User: The target is a LytR/AlgR family transcriptional regulator from Eubacteriales, possibly a single domain of it: MKLICREGDVNLTKDNFVYAESELHYVSIWVLENDALQKYSLRITLDGLEKQITVSDIWRIHKSFLVNATYVKAIRRYGVNLTTGNILSVSRAKYNAIQQKYTEYNRKICK

The starting binder is this nanobody, numbered sequentially along its chain: QVQLQESGGGLVQAGGSLRLSCAASGNISSVLHRGWYRQAPGKEREFVAAILGSGRTNYADSVKGRFTISRDNAKNTVYLQMNSLKPEDTAVYYCASITRNYWGQGTQVTVSS

Structure prediction before any mutation:
């Protein structure tokens, strides 16, 4: 999936998409590249991005955050901890549902 | 195609140390970002530590301050230095890509009290 961003073009995949964050007039997409996590900015809504990135493992954890489930290492009451080291806010109303999604996701990858 | 191979597991007394290795062969770029997971009998596999290609590290709360993840790019190897080991650290330890698409076969770590 090719996106034309302020920083340049990016080919977004299931594996390189880590999370997206809503800002005032932009969505920031954080992409895992060879060496580091890189920021790409789009003039789009988070809802609009969520509809474009239609993969089964993308979670809306907050009004301001989308996360790829494969990078989630823990769900805490104060935030979703990522394997990349980031901590993202989770809505109090979404906490129990996201905890259940996490449990089911981990069951799928355990043999 | 890429292969991950763990080594360095074994039996150690509480308070002891072990160093695990995760060597990569084949398409190494697909496993540049790596992590360690562990699974104790009867429990779910849990995150231990990760290291990005940049060198940025991240740890589970239960191992912070005791375990150190590092890399040797010349050998395409990621290490887990485990110090101050506890019986609760007993598990099979797995190396994986950060996307969890590629896994090693696991190495047993047993910590006796």
């Amino acid at each position: 999936m090719k996106l034309i961003c302020r920083e340049g073009d990016v080919n977004l995949t299931k594996d390189n998409f880590v999370y997206a964050e809503s800002e005032l007039h932009y969505v920031s997409i954080w992409v895992l590249e060879n060496d580091a996590l890189q920021k790409y900015s789009l003039r789009i809504t988070l809802d609009g991005l969520e509809k474009q990135i239609t993969v089964s493992d993308i979670w809306r954890i907050h009004k301001s955050f989308l996360v790829n489930a494969t990078y989630v290492k823990a769900i805490r009451r104060y935030g979703v901890n990522l394997t990349t080291g980031n901590i993202l806010s989770v809505s109090r109303a979404k906490y129990n549902a996201i905890q259940q999604k996490y449990t089911e996701y981990n069951r799928k990858i355990c043999k | 195609q890429v292969q991950l191979q763990e080594s360095g597991g074994g039996l150690v007394q509480a308070g002891g140390s072990l160093r695990l290795s995760c060597a990569a062969s084949g398409n190494i770029s697909s496993v540049l970002h790596r992590g360690w997971y562990r699974q104790a009998p009867g429990k779910e596999r849990e995150f231990v530590a990760a290291i990005l290609g940049s060198g940025r590290t991240n740890y589970a709360d239960s191992v912070k301050g005791r375990f150190t993840i590092s890399r040797d790019n010349a050998k395409n190897t990621v290490y887990l230095q485990m110090n101050s080991l506890k019986p609760e650290d007993t598990a099979v330890y797995y190396c994986a890509s950060i996307t969890r698409n590629y896994w090693g076969q696991g190495t047993q770590v047993t910590v006796s009290s």

How does it sit?

Reply: Every structure and binding effect here, however plausible, is computed rather than measured. CDR1 residues L32 and H33, with S54 of CDR2, meet the target's E33–D35 loop. CDR2's N58 and framework F47 lie against target K73 and T83. CDR3, from I98 to N101, reaches the target's A69–Y71 helix and nearby D15.

User: I'm thinking about L32→R for the binder. Is it worth it?

Reply: Probably, yes. A large gain in binding is predicted. This CDR1 leucine only rests against target N34, whereas arginine reaches target D35 and forms a salt bridge. A positive charge seems to suit this acidic loop. Binder S54 gives up one hydrogen bond, but W103 picks up contact with target C110. This design becomes the parent.

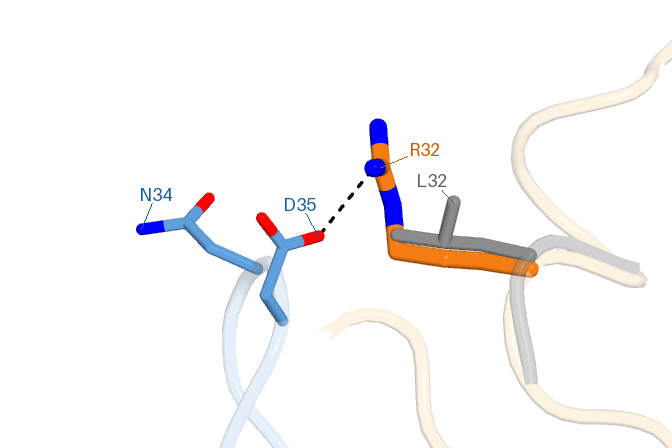
L32→R beside target N34 and D35, with the old side chain gray, the new one orange and target residues blue. In every panel, a dashed line is a polar contact in that particular model; a bond that most other predictions lack is treated as absent in the text.

User: Would R32→N/T99→L be a stronger or a weaker candidate?

Reply: Much weaker, by prediction, with no reliable bound arrangement emerging. Asparagine lacks the charge that pairs R32 with target D35. In CDR3, leucine replaces a small polar threonine that fits against target D15, T70 and Y71. Either substitution could be responsible, and the parent stays.

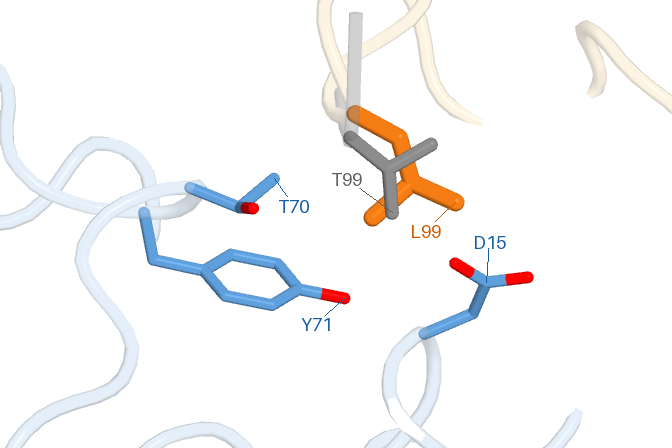
T99→L with target D15, T70 and Y71.

User: Is G53→T a gain-of-affinity substitution?

Reply: No, predicted affinity drops sharply, and the model cannot place the binder with confidence. This CDR2 glycine only grazes target D35, so lost contacts explain little. Perhaps the loop has no room for a side chain, or needs a backbone shape that glycine allows.

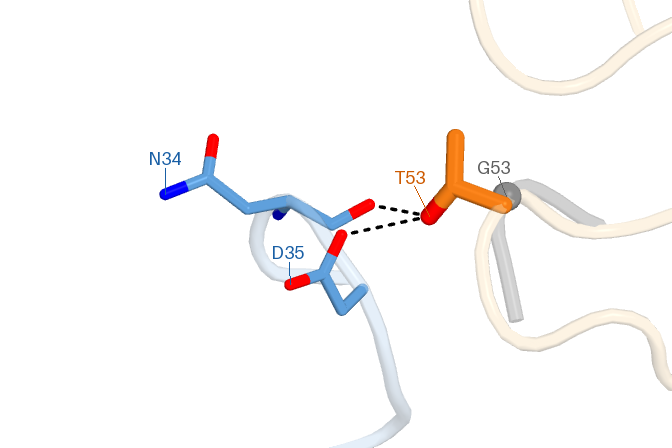
G53→T near target N34 and D35.

User: Is L52→N/R56→K worth making in CDR2?

Reply: Probably not; binding is predicted to fall steeply, leaving no convincing complex. In the parent, L52 lies against target T84, while R56 just brushes T84 and G85. Trading a hydrophobic contact for a polar amide looks more disruptive than exchanging two positive residues, but this design cannot separate them.

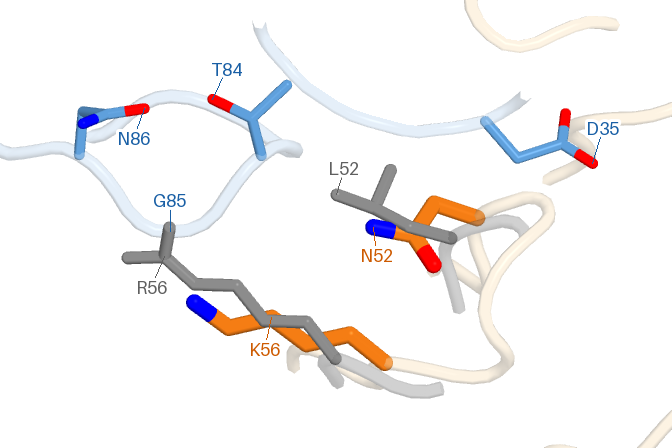
L52→N/R56→K among target D35, T84, G85 and N86.

User: Would L52→S alone make a stronger or a weaker candidate?

Reply: Far weaker, the prediction suggests, again without a dependable placement. Serine is probably too short and polar to cover target T84 as leucine does. The same reasoning fits asparagine, so the parent keeps L52.

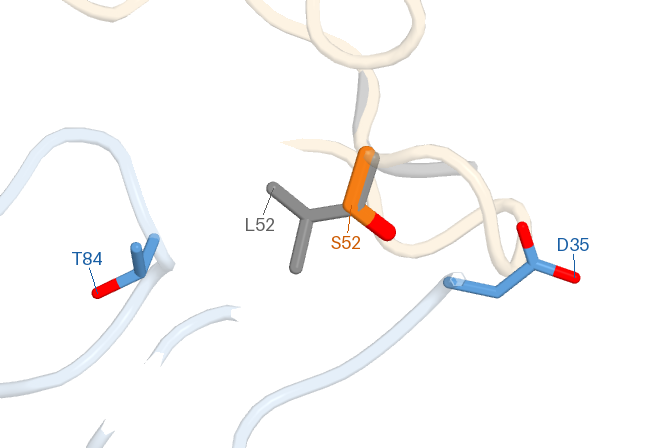
L52→S laid onto the parent's pose, with target D35 and T84.

User: Does N58→V raise affinity?

Reply: Yes, predicted affinity improves. This CDR2 asparagine hydrogen-bonds to target K73 and the backbone of T83, and touches G85. Valine gives up both bonds and nestles against all three residues. The patch apparently rewards nonpolar packing, which lysine's carbon chain and threonine's methyl group can supply. V58 joins R32 in the new parent.

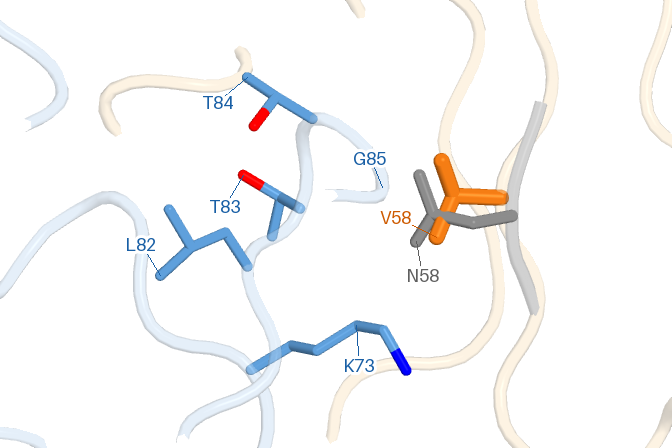
N58→V with target K73, L82, T83, T84 and G85.

User: I'm considering R100→W. Is it worthwhile?

Reply: Probably not; a large loss of binding is predicted, with no trustworthy pose. R100 in CDR3 donates hydrogen bonds to the backbones of target A69 and T70 and to N106, while lying along T70 and I109. Tryptophan is rigid and has a single side-chain donor, so it probably cannot rebuild that network.

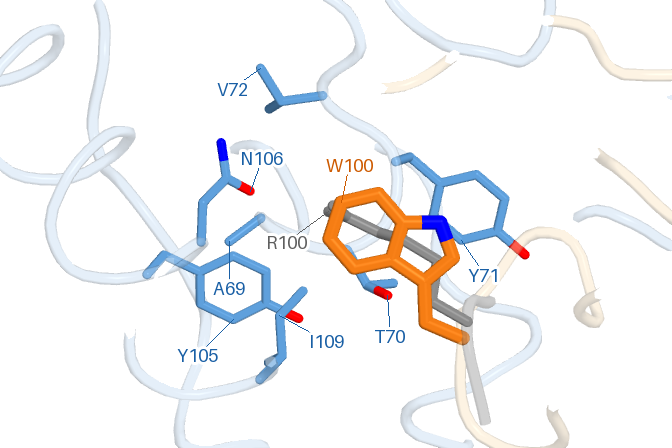
R100→W with target A69–V72, Y105, N106 and I109.

User: Is T99→G a stronger or a weaker candidate?

Reply: Much weaker in the model, which finds no settled binding position. Binder T99 touches target D15 and bonds through its backbone to T70. Glycine could in principle keep that bond, but it removes the side chain and may loosen CDR3. Threonine stays.

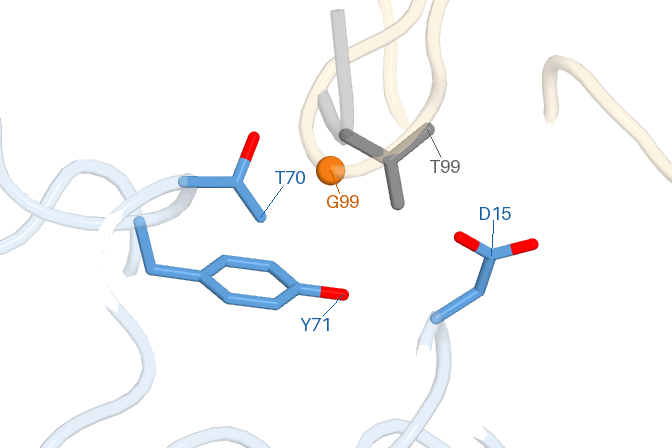
T99→G laid onto the parent's pose, with target D15, T70 and Y71.

User: Is R32→Q a gain-of-affinity substitution?

Reply: No, it greatly reduces predicted affinity. The binder's arginine contacts target N34 and D35 and pairs with the D35 charge, while neutral glutamine scarcely reaches N34. Elsewhere, binder H33 gains a bond to the target's E33 backbone, but framework E44 loses a salt bridge to target R107. With leucine and asparagine also uncharged, the results suggest that position 32 needs its charge.

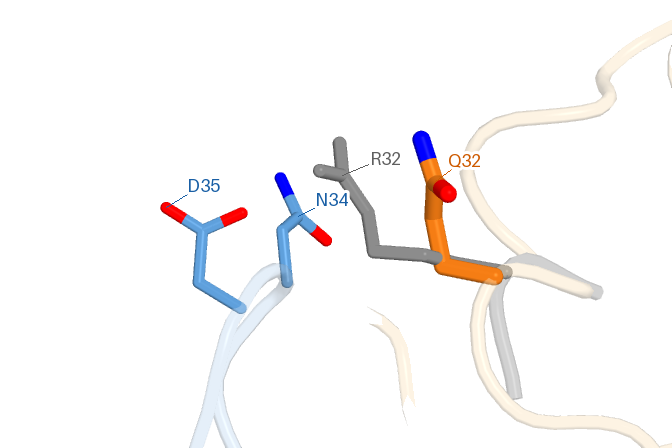
R32→Q beside target N34 and D35.

User: Would V58→G be worth it?

Reply: Probably not; binding is expected to fall heavily, and the docking becomes uncertain. Glycine removes the side chain that fits against target K73, T83 and G85. Valine's advantage over asparagine therefore seems to come from filling this space with nonpolar atoms.

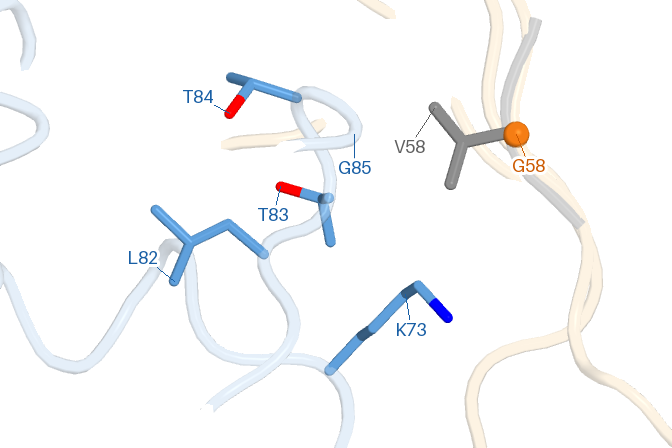
V58→G laid onto the parent's pose, with target K73 and L82–G85.

User: Does G53→K give a stronger or a weaker candidate?

Reply: A far weaker one is predicted, with no credible bound structure. Binder G53 sits close to target D35, so a lysine might seem a natural partner. As with threonine, though, crowding or backbone strain may outweigh anything the side chain offers.

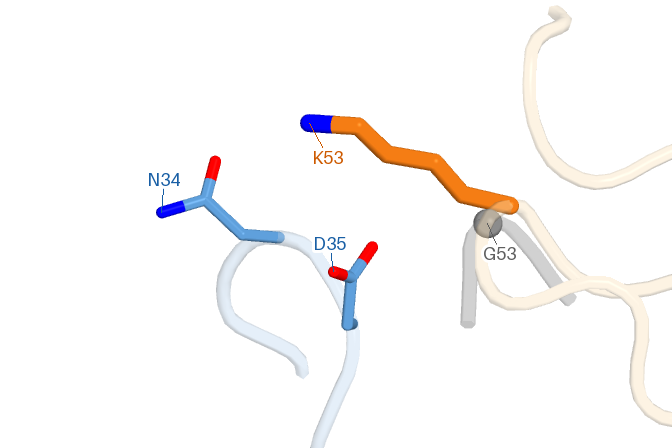
G53→K near target N34 and D35.

User: Does R100→H improve affinity?

Reply: No, computed affinity falls a long way, and the binder's placement is unresolved. Histidine can form hydrogen bonds, but it is shorter than arginine and mostly neutral. Like tryptophan, it probably cannot reach target A69, T70 and N106 together.

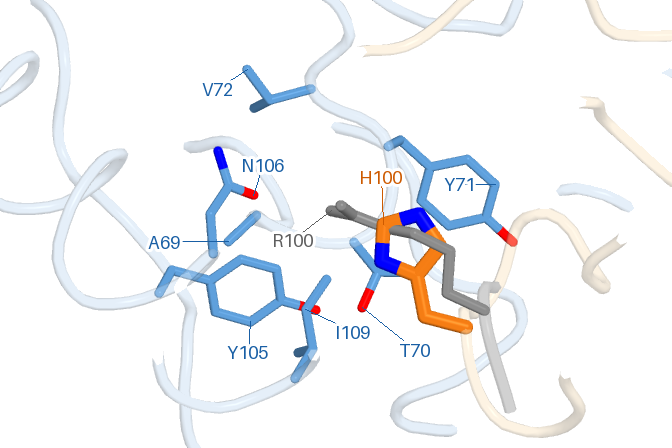
R100→H with target A69–V72, Y105, N106 and I109.

User: I'm thinking about G53→S. Is it worth a try?

Reply: Probably not; the predicted loss is large, and no well-defined complex appears. Glycine's faint contact with target D35 does not account for this. Since even small serine fares as poorly as threonine and lysine, the loop seems to need glycine itself.

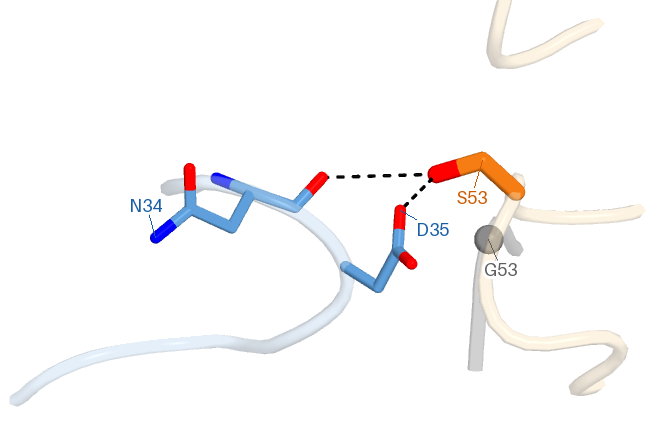
G53→S near target N34 and D35.

User: Would I98→M be stronger or weaker?

Reply: Much weaker, according to the prediction. This CDR3 isoleucine touches both target Y71 and T83, whereas methionine keeps only Y71. A backbone hydrogen bond gained between binder Y59 and target K73 does not compensate. Both side chains are hydrophobic, so isoleucine's branched shape probably matters.

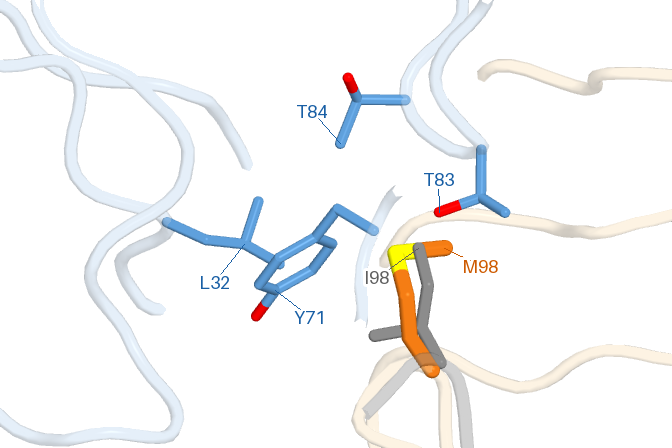
I98→M with the target's L32, Y71, T83 and T84.

User: Is S54→A a gain-of-affinity substitution?

Reply: No, predicted affinity is about unchanged. Alanine keeps both the packing against target D35 and the backbone-to-backbone hydrogen bond with it, so the serine hydroxyl appears dispensable. Binder H33 merely shifts its bond from the backbone of target N34 to that of E33. The parent retains serine.

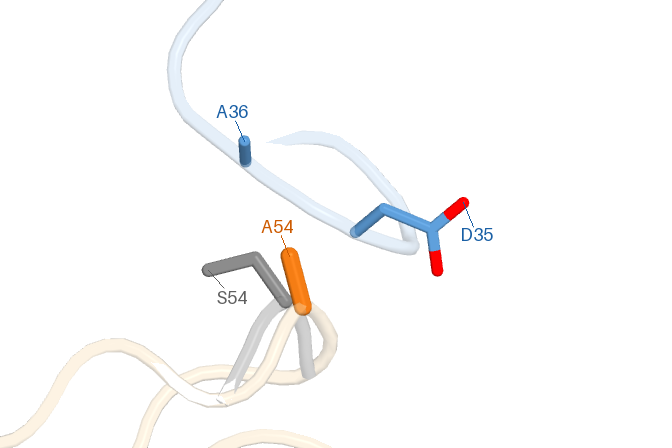
S54→A beside target D35 and A36.

User: What about S54→N/R56→K? Is that worth making?

Reply: Probably, yes. A gain in binding is predicted. N54 preserves serine's contacts with target D35. Where binder R56 rests on target G85, lysine instead hydrogen-bonds to the T84 backbone, and binder H33 adds a bond to the target's E33 backbone. These new bonds may explain the gain, but neither substitution appears alone, so the credit belongs to the pair. Both are carried forward.

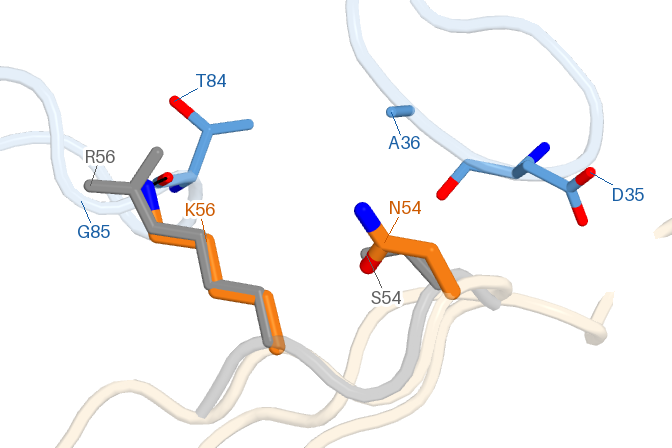
S54→N/R56→K with target D35, A36, T84 and G85.

User: Which design comes out best overall?

Reply: The one carrying L32→R/S54→N/R56→K/N58→V. It has a confidently modelled interface and is predicted to bind far better than the start. Its sequence is: QVQLQESGGGLVQAGGSLRLSCAASGNISSVRHRGWYRQAPGKEREFVAAILGNGKTVYADSVKGRFTISRDNAKNTVYLQMNSLKPEDTAVYYCASITRNYWGQGTQVTVSS

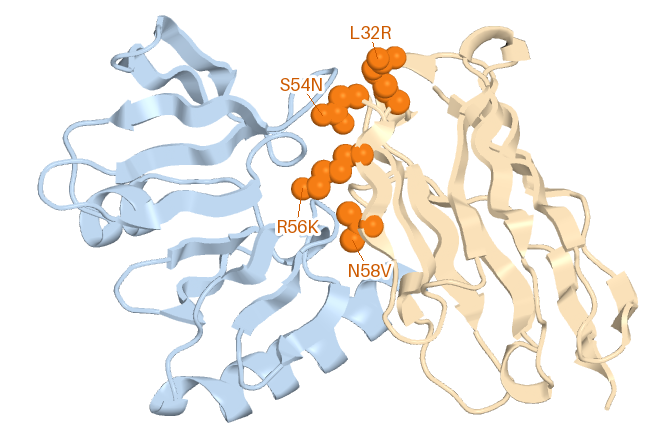
The final complex, with the target pale blue, the binder pale orange and side chains that differ from the start as orange spheres.

User: So what does this target want from a binder?

Reply: At the target's acidic loop, the predictions favor arginine at binder position 32, paired with D35, and H33 alongside it. Position 54 holds D35 through its backbone and accepts serine, alanine or asparagine, with N54 and K56 together doing best.

Across target Y71, K73 and T83–G85, they favor well-fitted hydrophobic side chains: the binder's L52, V58 and I98, supported by F47. Around target A69 and T70, they favor T99 and the long, multiply bonding R100, with N101 bonding to target D15. Framework E44 and R45 extend the modelled interface to target R107 and C110.

The changes to avoid are a neutral residue at 32, a small polar one at 52, any side chain at 53, glycine at 58 or 99, methionine at 98 and an aromatic ring at 100.